# Side-chain swaps in a minibinder against the flagellar secretion chaperone FliS

Target, FliS from unclassified Rickettsiales: MYINKAKAIKKYNNTEISANLTKSSFEIVEAVLIELQRSMEIVSEISIQKKIEEKDRIRRNSNFSKACTAIYALQTSLDFEKGGSIATKLFQVYEFCRKQLIKAFTKKVVEGIKRAISTLNYIIIAWKELNGKNATN

Starting binder: SLLDFLTDENIERIFLENLDRAVKKILRKLREVGGGNIKAVREIIKEYEDDVKKAADKYDELKELKKKLEEEAQ

Folding the sequences together gives this model.
Amino acid sequence: MYINKAKAIKKYNNTEISANLTKSSFEIVEAVLIELQRSMEIVSEISIQKKIEEKDRIRRNSNFSKACTAIYALQTSLDFEKGGSIATKLFQVYEFCRKQLIKAFTKKVVEGIKRAISTLNYIIIAWKELNGKNATN
Amino acid sequence: SLLDFLTDENIERIFLENLDRAVKKILRKLREVGGGNIKAVREIIKEYEDDVKKAADKYDELKELKKKLEEEAQ
Repeated sequence: MYINKAKAIKKYNNTEISANLTKSSFEIVEAVLIELQRSMEIVSEISIQKKIEEKDRIRRNSNFSKACTAIYALQTSLDFEKGGSIATKLFQVYEFCRKQLIKAFTKKVVEGIKRAISTLNYIIIAWKELNGKNATN
Repeated sequence: SLLDFLTDENIERIFLENLDRAVKKILRKLREVGGGNIKAVREIIKEYEDDVKKAADKYDELKELKKKLEEEAQ
């Protein structure tokens, strides 16, 4: 008898992390989404400056890293078995966020990251509705 | 010359390679640790954040080096 290694790793890692996320986790996911959006806004705003002063460069790079980490956390927390097509669409939105974040950072092209930030706003609103009384606007 | 190597394309390639290396490292380490050790998982994710920041900092260092070499070659 054998255990599928990928399935066992998913079940072991995702069950414990997913259970914690799903129990208190709409608030945690909401917080991560807000952090991602804020970090992307900072990267977008600084990246279009003609001359980026050292303090802004440090801030941009810190927020670039925070955004990448948030995207990774959001993508790995998705439950494709229970979420189905919604989980797949969210994964694709987060991948778009990653691609546009890199483009803003390296190419100083921010049209796409601005659209990603706007899409995140709708997702954040939806998560706040699911949290019920957690609309803290 | 060093300036000939430090094209925008090469600097971007190095950046993307460093980002890819960070992703491969976190995947390897998470596979080795397993999800039951939450403290270790959190530390590995923090290491990833630090690695990505280092990659972004290196990108800027190379862009600045390129700019200095261009000014010297004027």

All structures and binding effects were computed, not measured.

## 1. V23A, I26A and Y59F

With V23A, I26A and Y59F adopted, the target was predicted to be held more tightly. On binder helix 1, A26 still met target Y72 and A23 grazed it. Binder I45 and Y48 also reached that ring, and the L27 backbone gained a hydrogen bond to it, suggesting that smaller side chains let the tyrosine settle closer. On helix 2, F59 stayed against target F105 and T106 but lost the hydrogen bond to the T106 backbone. No swap could be credited alone, and all three entered the parent sequence.

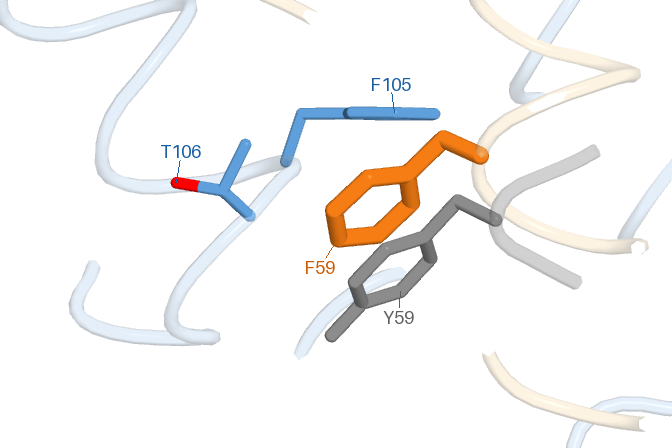
Y59F beside target F105 and T106, with the old side chain gray, the new one orange and target residues blue. These views use one predicted model apiece and draw its polar contacts as dashes; the text follows the consensus of the predictions, so the two can differ.

## 2. Y48F

The variant carrying Y48F roughly matched the parent sequence in predicted binding. On helix 2, F48 kept the contacts with target T69 and Y72 and also touched C68, so the hydroxyl appeared dispensable. The swap was not kept.

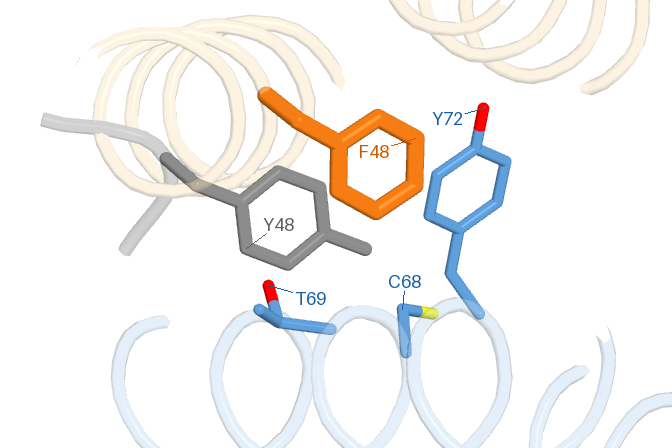
Y48F beside target C68, T69 and Y72.

## 3. R31Q, Y48E and F59Y

Together, R31Q, Y48E and F59Y hurt predicted binding and were discarded. Binder E48 hydrogen-bonded to target T69 but no longer reached Y72, which binder A23 now met more fully. Y59 regained its bond to the target T106 backbone, and position 31 made no lasting contact with either side chain. Trading an aromatic ring for a charge beside target Y72 may have been costly, although the reversal at 59 could also have contributed.

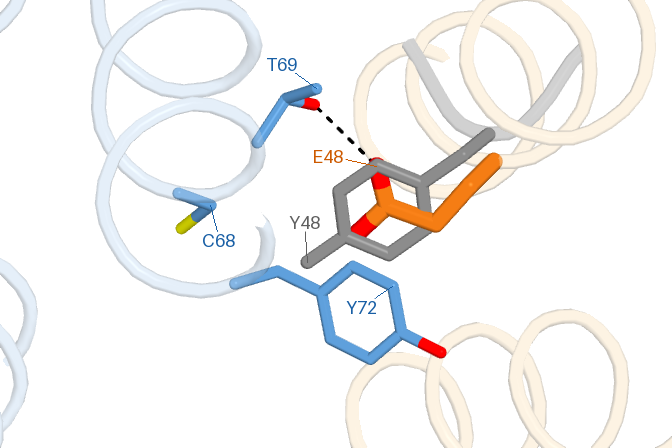
Y48E beside target C68, T69 and Y72.

## 4. D57N

With D57N in place, the target was expected to be held about equally tightly. Both acid and amide hydrogen-bonded from helix 2 to target N61, suggesting that this contact needed no charge. The binder retained D57.

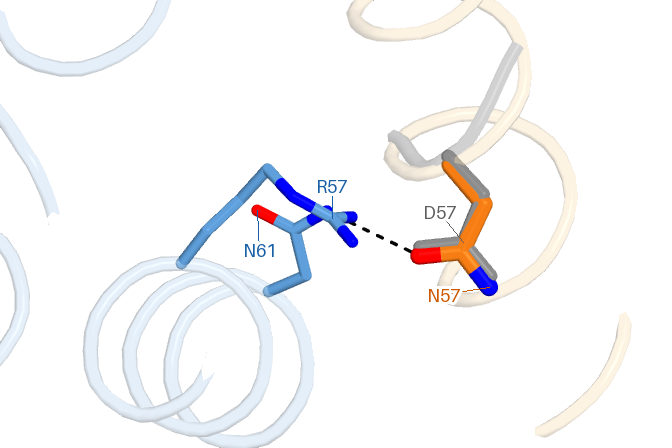
Binder swap D57N beside target R57 and N61.

## 5. L27D

The binder carrying L27D outperformed the parent sequence in predicted binding. Leucine at this helix 1 position had engaged target Y72 only through a backbone hydrogen bond. Aspartate preserved that bond, added one from its side chain and rested against the tyrosine. A short carboxylate can accept a bond from a phenolic hydroxyl, which plausibly explained the gain. L27D was carried forward.

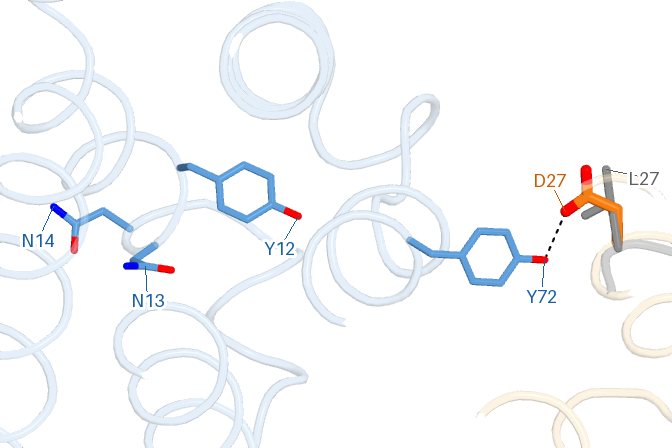
L27D beside target Y12, N13, N14 and Y72.

## 6. E12T, F15S and F59I

The E12T, F15S and F59I swaps severely hurt predicted binding and were dropped. The variant could not be placed reliably on the target, leaving its contacts unknown. In the parent sequence, E12 formed a salt bridge with target K107, while F15 and F59 both covered target F105 and T106, with F15 also reaching F64. Removing both rings at once may have undermined this largely hydrophobic patch.

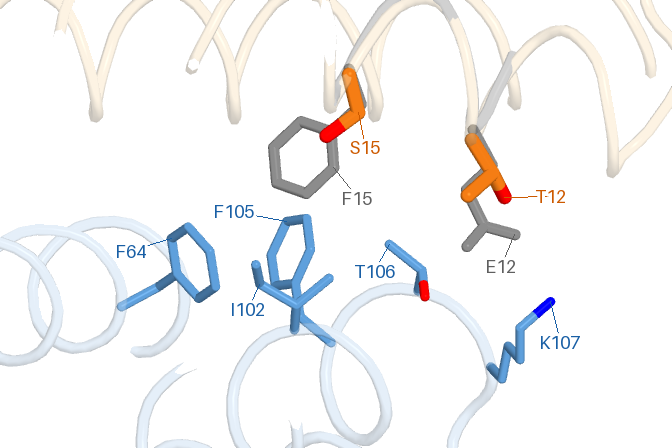
F15S and E12T, laid onto the parent pose, with target F64, I102, F105, T106 and K107.

## 7. V52M

With V52M, the modelled hold on the target was about as tight as before. Binder V52, on helix 2, lay against target F64, S65 and C68, whereas methionine touched only S65 and C68. The longer nonpolar chain seemed tolerated without offering an advantage, and valine stayed.

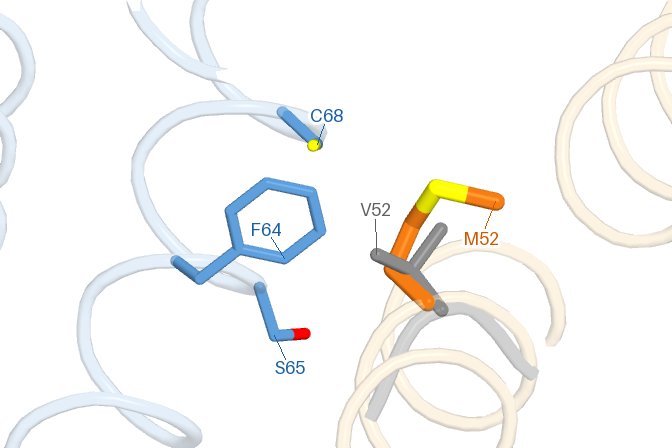
V52M beside target F64, S65 and C68.

## 8. E12N

The E12N variant was about level with the parent sequence in computed binding and was set aside. The salt bridge from helix 1 to target K107 gave way to glancing contact with T106 and K107. That ion pair apparently contributed little, as is common where water competes for the charges.

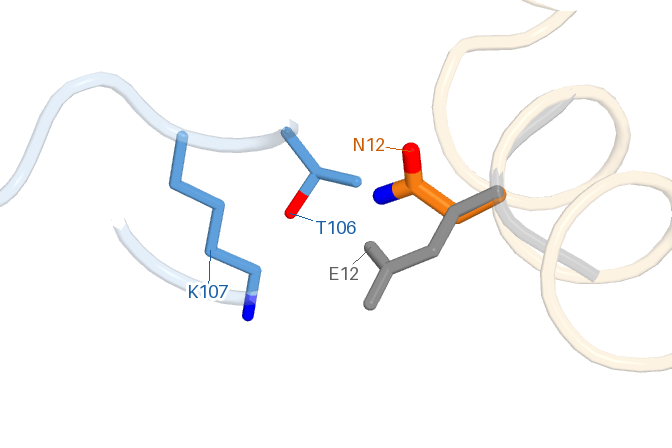
E12N near target T106 and K107, with the old binder laid onto the new pose.

## 9. I45L

The I45L swap was essentially neutral for predicted binding. The binder shifted on the target, but leucine on helix 2 met target Y72 as isoleucine had. Either aliphatic shape seemed able to flank the ring, and I45 remained.

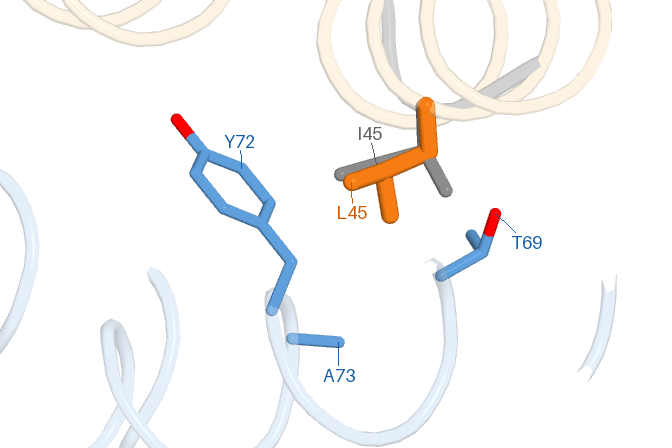
I45L near target T69, Y72 and A73, with the old binder laid onto the new pose.

## 10. F15L

With F15L introduced, the target was predicted to be held about as firmly. The smaller side chain on helix 1 kept target F105 but lost F64 and T106. Meanwhile, binder A56 reached target F64 and binder D57 formed a salt bridge with target R57, perhaps compensating. The parent sequence kept F15.

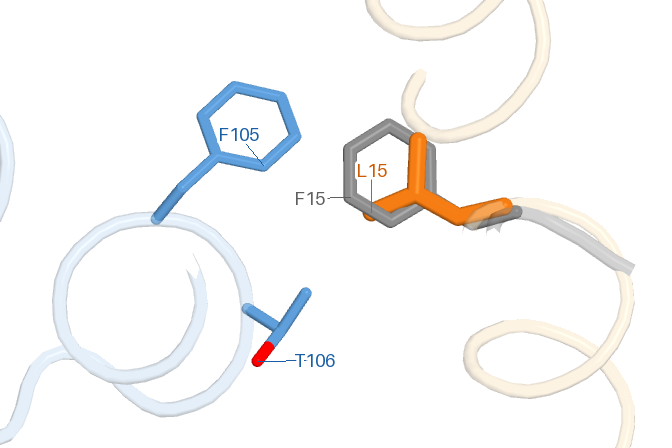
F15L near target F105 and T106, with the old binder laid onto the new pose.

## 11. L16E

The binder carrying L16E roughly equalled the parent sequence in modelled binding and was not taken further. Glutamate on helix 1 leaned on target I102 as leucine had, and binder E12 made closer contact with target K107. Position 16 probably lay at the rim, where methylene groups can touch the target while a charge stays in water.

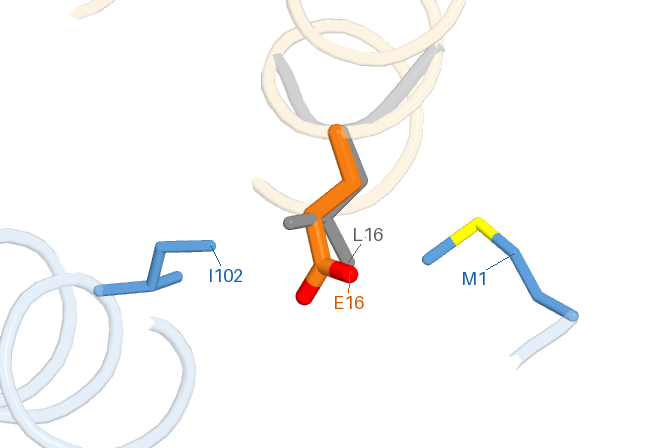
L16E near target M1 and I102, with the old binder laid onto the new pose.

## 12. E12W, L30N and A56D

Combining E12W, L30N and A56D greatly weakened predicted binding, and none was retained. No dependable bound arrangement emerged. Previously, binder E12 had paired with target K107, L30 had bordered target Y72, and A56 had nestled against target N61 and F105. Forcing a carboxylate next to F105 or removing nonpolar cover from Y72 could have been responsible, as could the bulky tryptophan.

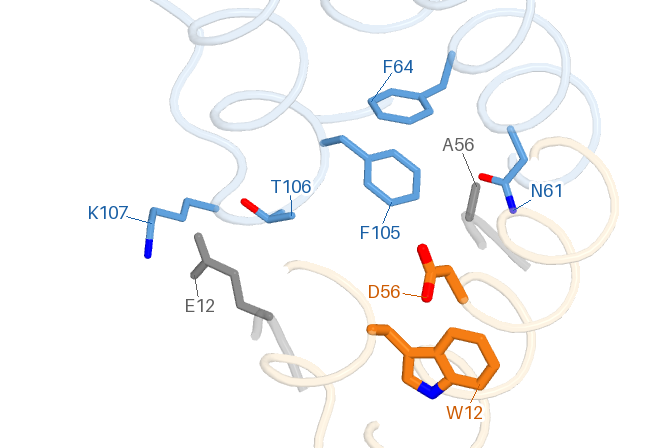
A56D and E12W, laid onto the parent pose, with target N61, F64, F105, T106 and K107.

## 13. E12D

With E12D, the expected grip on the target was little changed. The shorter acid still formed the salt bridge with target K107. As with E12N, this suggested some latitude at binder position 12, where glutamate was retained.

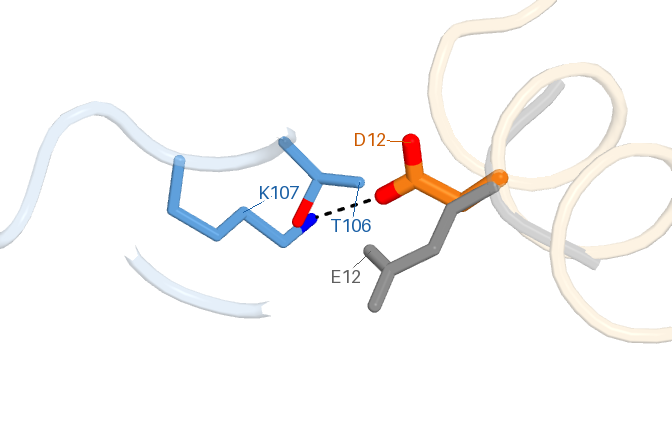
E12D beside target T106 and K107.

## 14. D27W, K53H and A56V

The variant carrying D27W, K53H and A56V underperformed the parent sequence in predicted binding and was rejected. Binder W27 spread across target Y72, Q75 and T76 but lost the hydrogen bonds of D27. The binder A26 backbone bonded to Y72 instead, and binder L30 moved from Y72 to T76. On helix 2, H53 added target S65 to its contacts and V56 added target F64. Broader contact may not have repaid the loss of the aspartate, although the swaps were not separated.

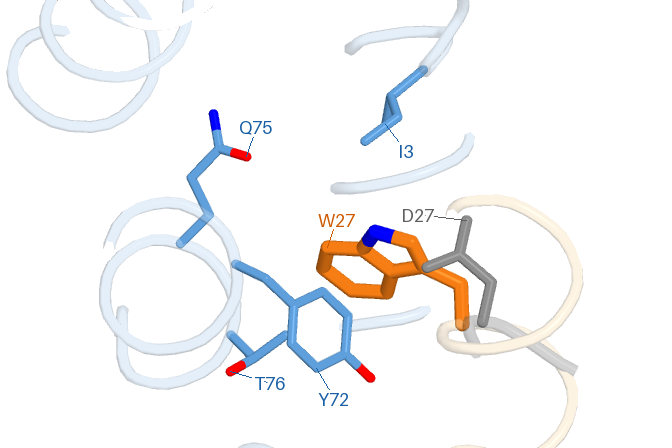
D27W near target I3, Y72, Q75 and T76, with the old binder laid onto the new pose.

## 15. E49L, F59E and D60E

The E49L, F59E and D60E swaps, all on helix 2, sharply reduced computed binding and were abandoned. The complex was too uncertain to assign new contacts. Binder E49 had touched target S65 and T69, F59 had covered target F105 and T106, and D60 had engaged target R57, R60 and N61. A charge facing F105 was a plausible liability, and a longer acid at binder position 60 might have fitted the arginines poorly.

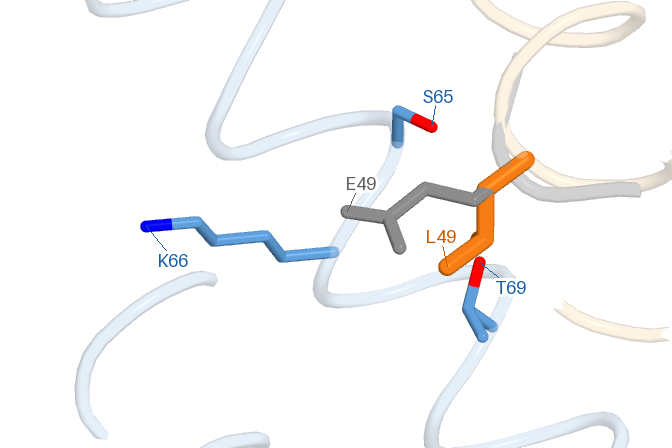
E49L, laid onto the parent pose, with target S65, K66 and T69.

## 16. E49K

With E49K in place, the target was predicted to be held about equally well. Lysine kept the backbone hydrogen bond to target S65 and the contact with T69, though it no longer rested against S65. Tolerance of a charge reversal implied that the acid mattered little. The parent sequence was unchanged.

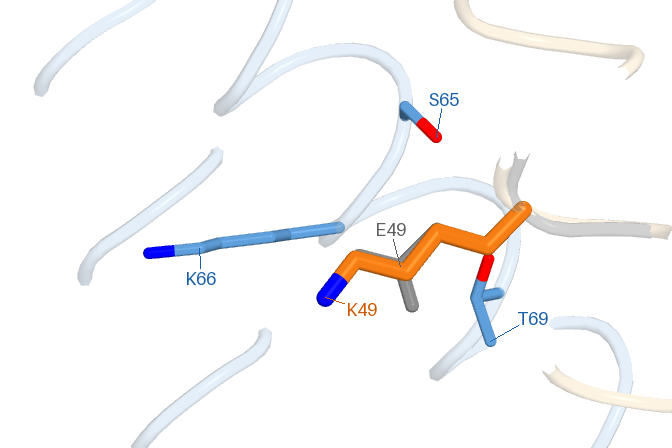
E49K near target S65, K66 and T69, with the old binder laid onto the new pose.

## 17. A23K, A56T and D60N

The binder carrying A23K, A56T and D60N fell far below the parent sequence in predicted binding and was discarded. Binder N60 still touched target R57 and hydrogen-bonded to N61, but the neutral amide lost the salt bridges to target R57 and R60. Binder K23 lay against target Y72, T56 additionally reached target F64, and K53 lost target N61 and S62. The missing charge offered a likely explanation, but crowding at positions 23 and 56 could not be excluded.

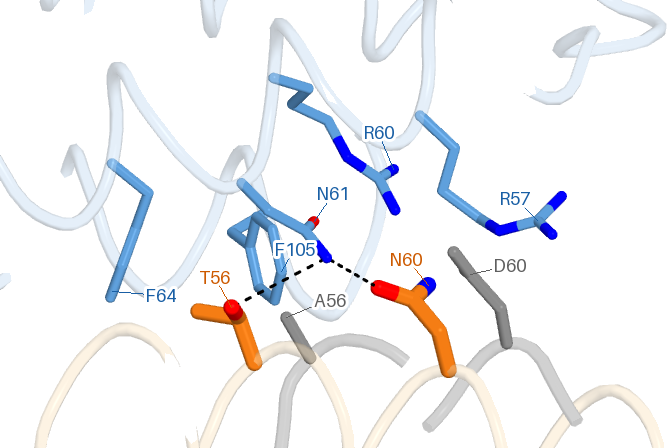
D60N and A56T beside target R57, R60, N61, F64 and F105.

## 18. L19M

The L19M swap was about neutral for modelled binding and was not adopted. Methionine on helix 1 stayed against target F64 while exchanging I102 for C68. One nonpolar contact apparently stood in for another.

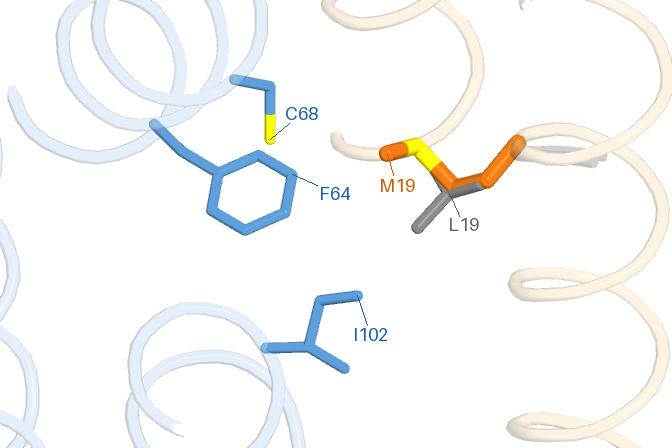
L19M beside target F64, C68 and I102.

## 19. E49L

With E49L alone, the target was expected to be held about as tightly as before, and E49 stayed. Leucine preserved the backbone hydrogen bond to target S65 and the contacts with S65 and T69, and also reached K66. The large loss in variant 15 therefore probably arose from F59E, D60E or both.

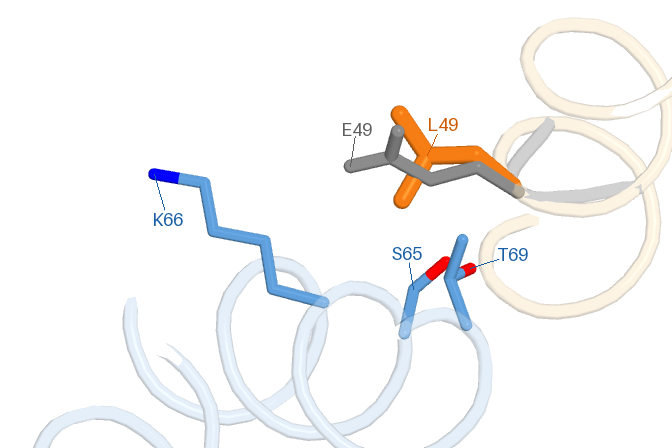
E49L near target S65, K66 and T69, with the old binder laid onto the new pose.

## The final design and what the predictions favored

Best design overall: SLLDFLTDENIERIFLENLDRAAKKADRKLREVGGGNIKAVREIIKEYEDDVKKAADKFDELKELKKKLEEEAQ

It carried V23A, I26A, L27D and Y59F and was predicted to bind far better than the starting binder, with a confidently modelled interface.

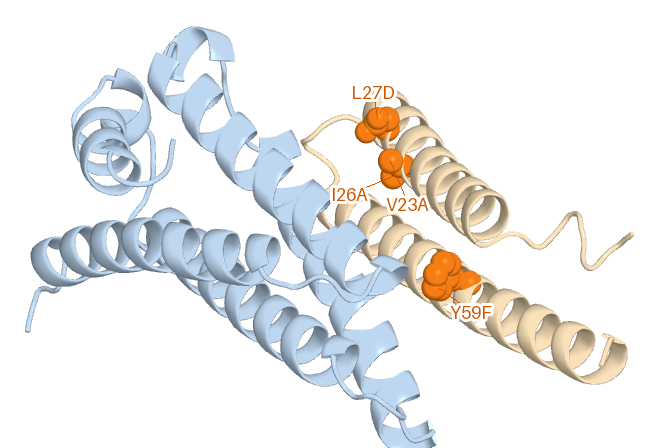
The final complex, with the target pale blue, the binder pale orange and side chains that differ from the start as orange spheres.

Around target Y72, the predictions favored aspartate at binder position 27, the only swap that helped in isolation. Alanines at 23 and 26, introduced together with F59, appeared to leave room for that ring, while binder L30, I45 and an aromatic residue at 48 flanked it.

Across target F64, C68, I102 and F105, the predictions favored nonpolar binder side chains: phenylalanine or leucine at 15, leucine or methionine at 19, valine or methionine at 52, alanine at 56 and phenylalanine at 59. Beside this patch, binder D60 supplied a short acid for target R57 and R60. Binder positions 12, 16, 49 and 57 tolerated changes of charge.

The changes to avoid were inferred from combined swaps, so each remained uncertain individually. The predictions disfavored variants that removed the rings at 15 and 59 together, placed an acid at 48, 56 or 59, enlarged 23, 27 or 56, made 30 polar, or replaced D60.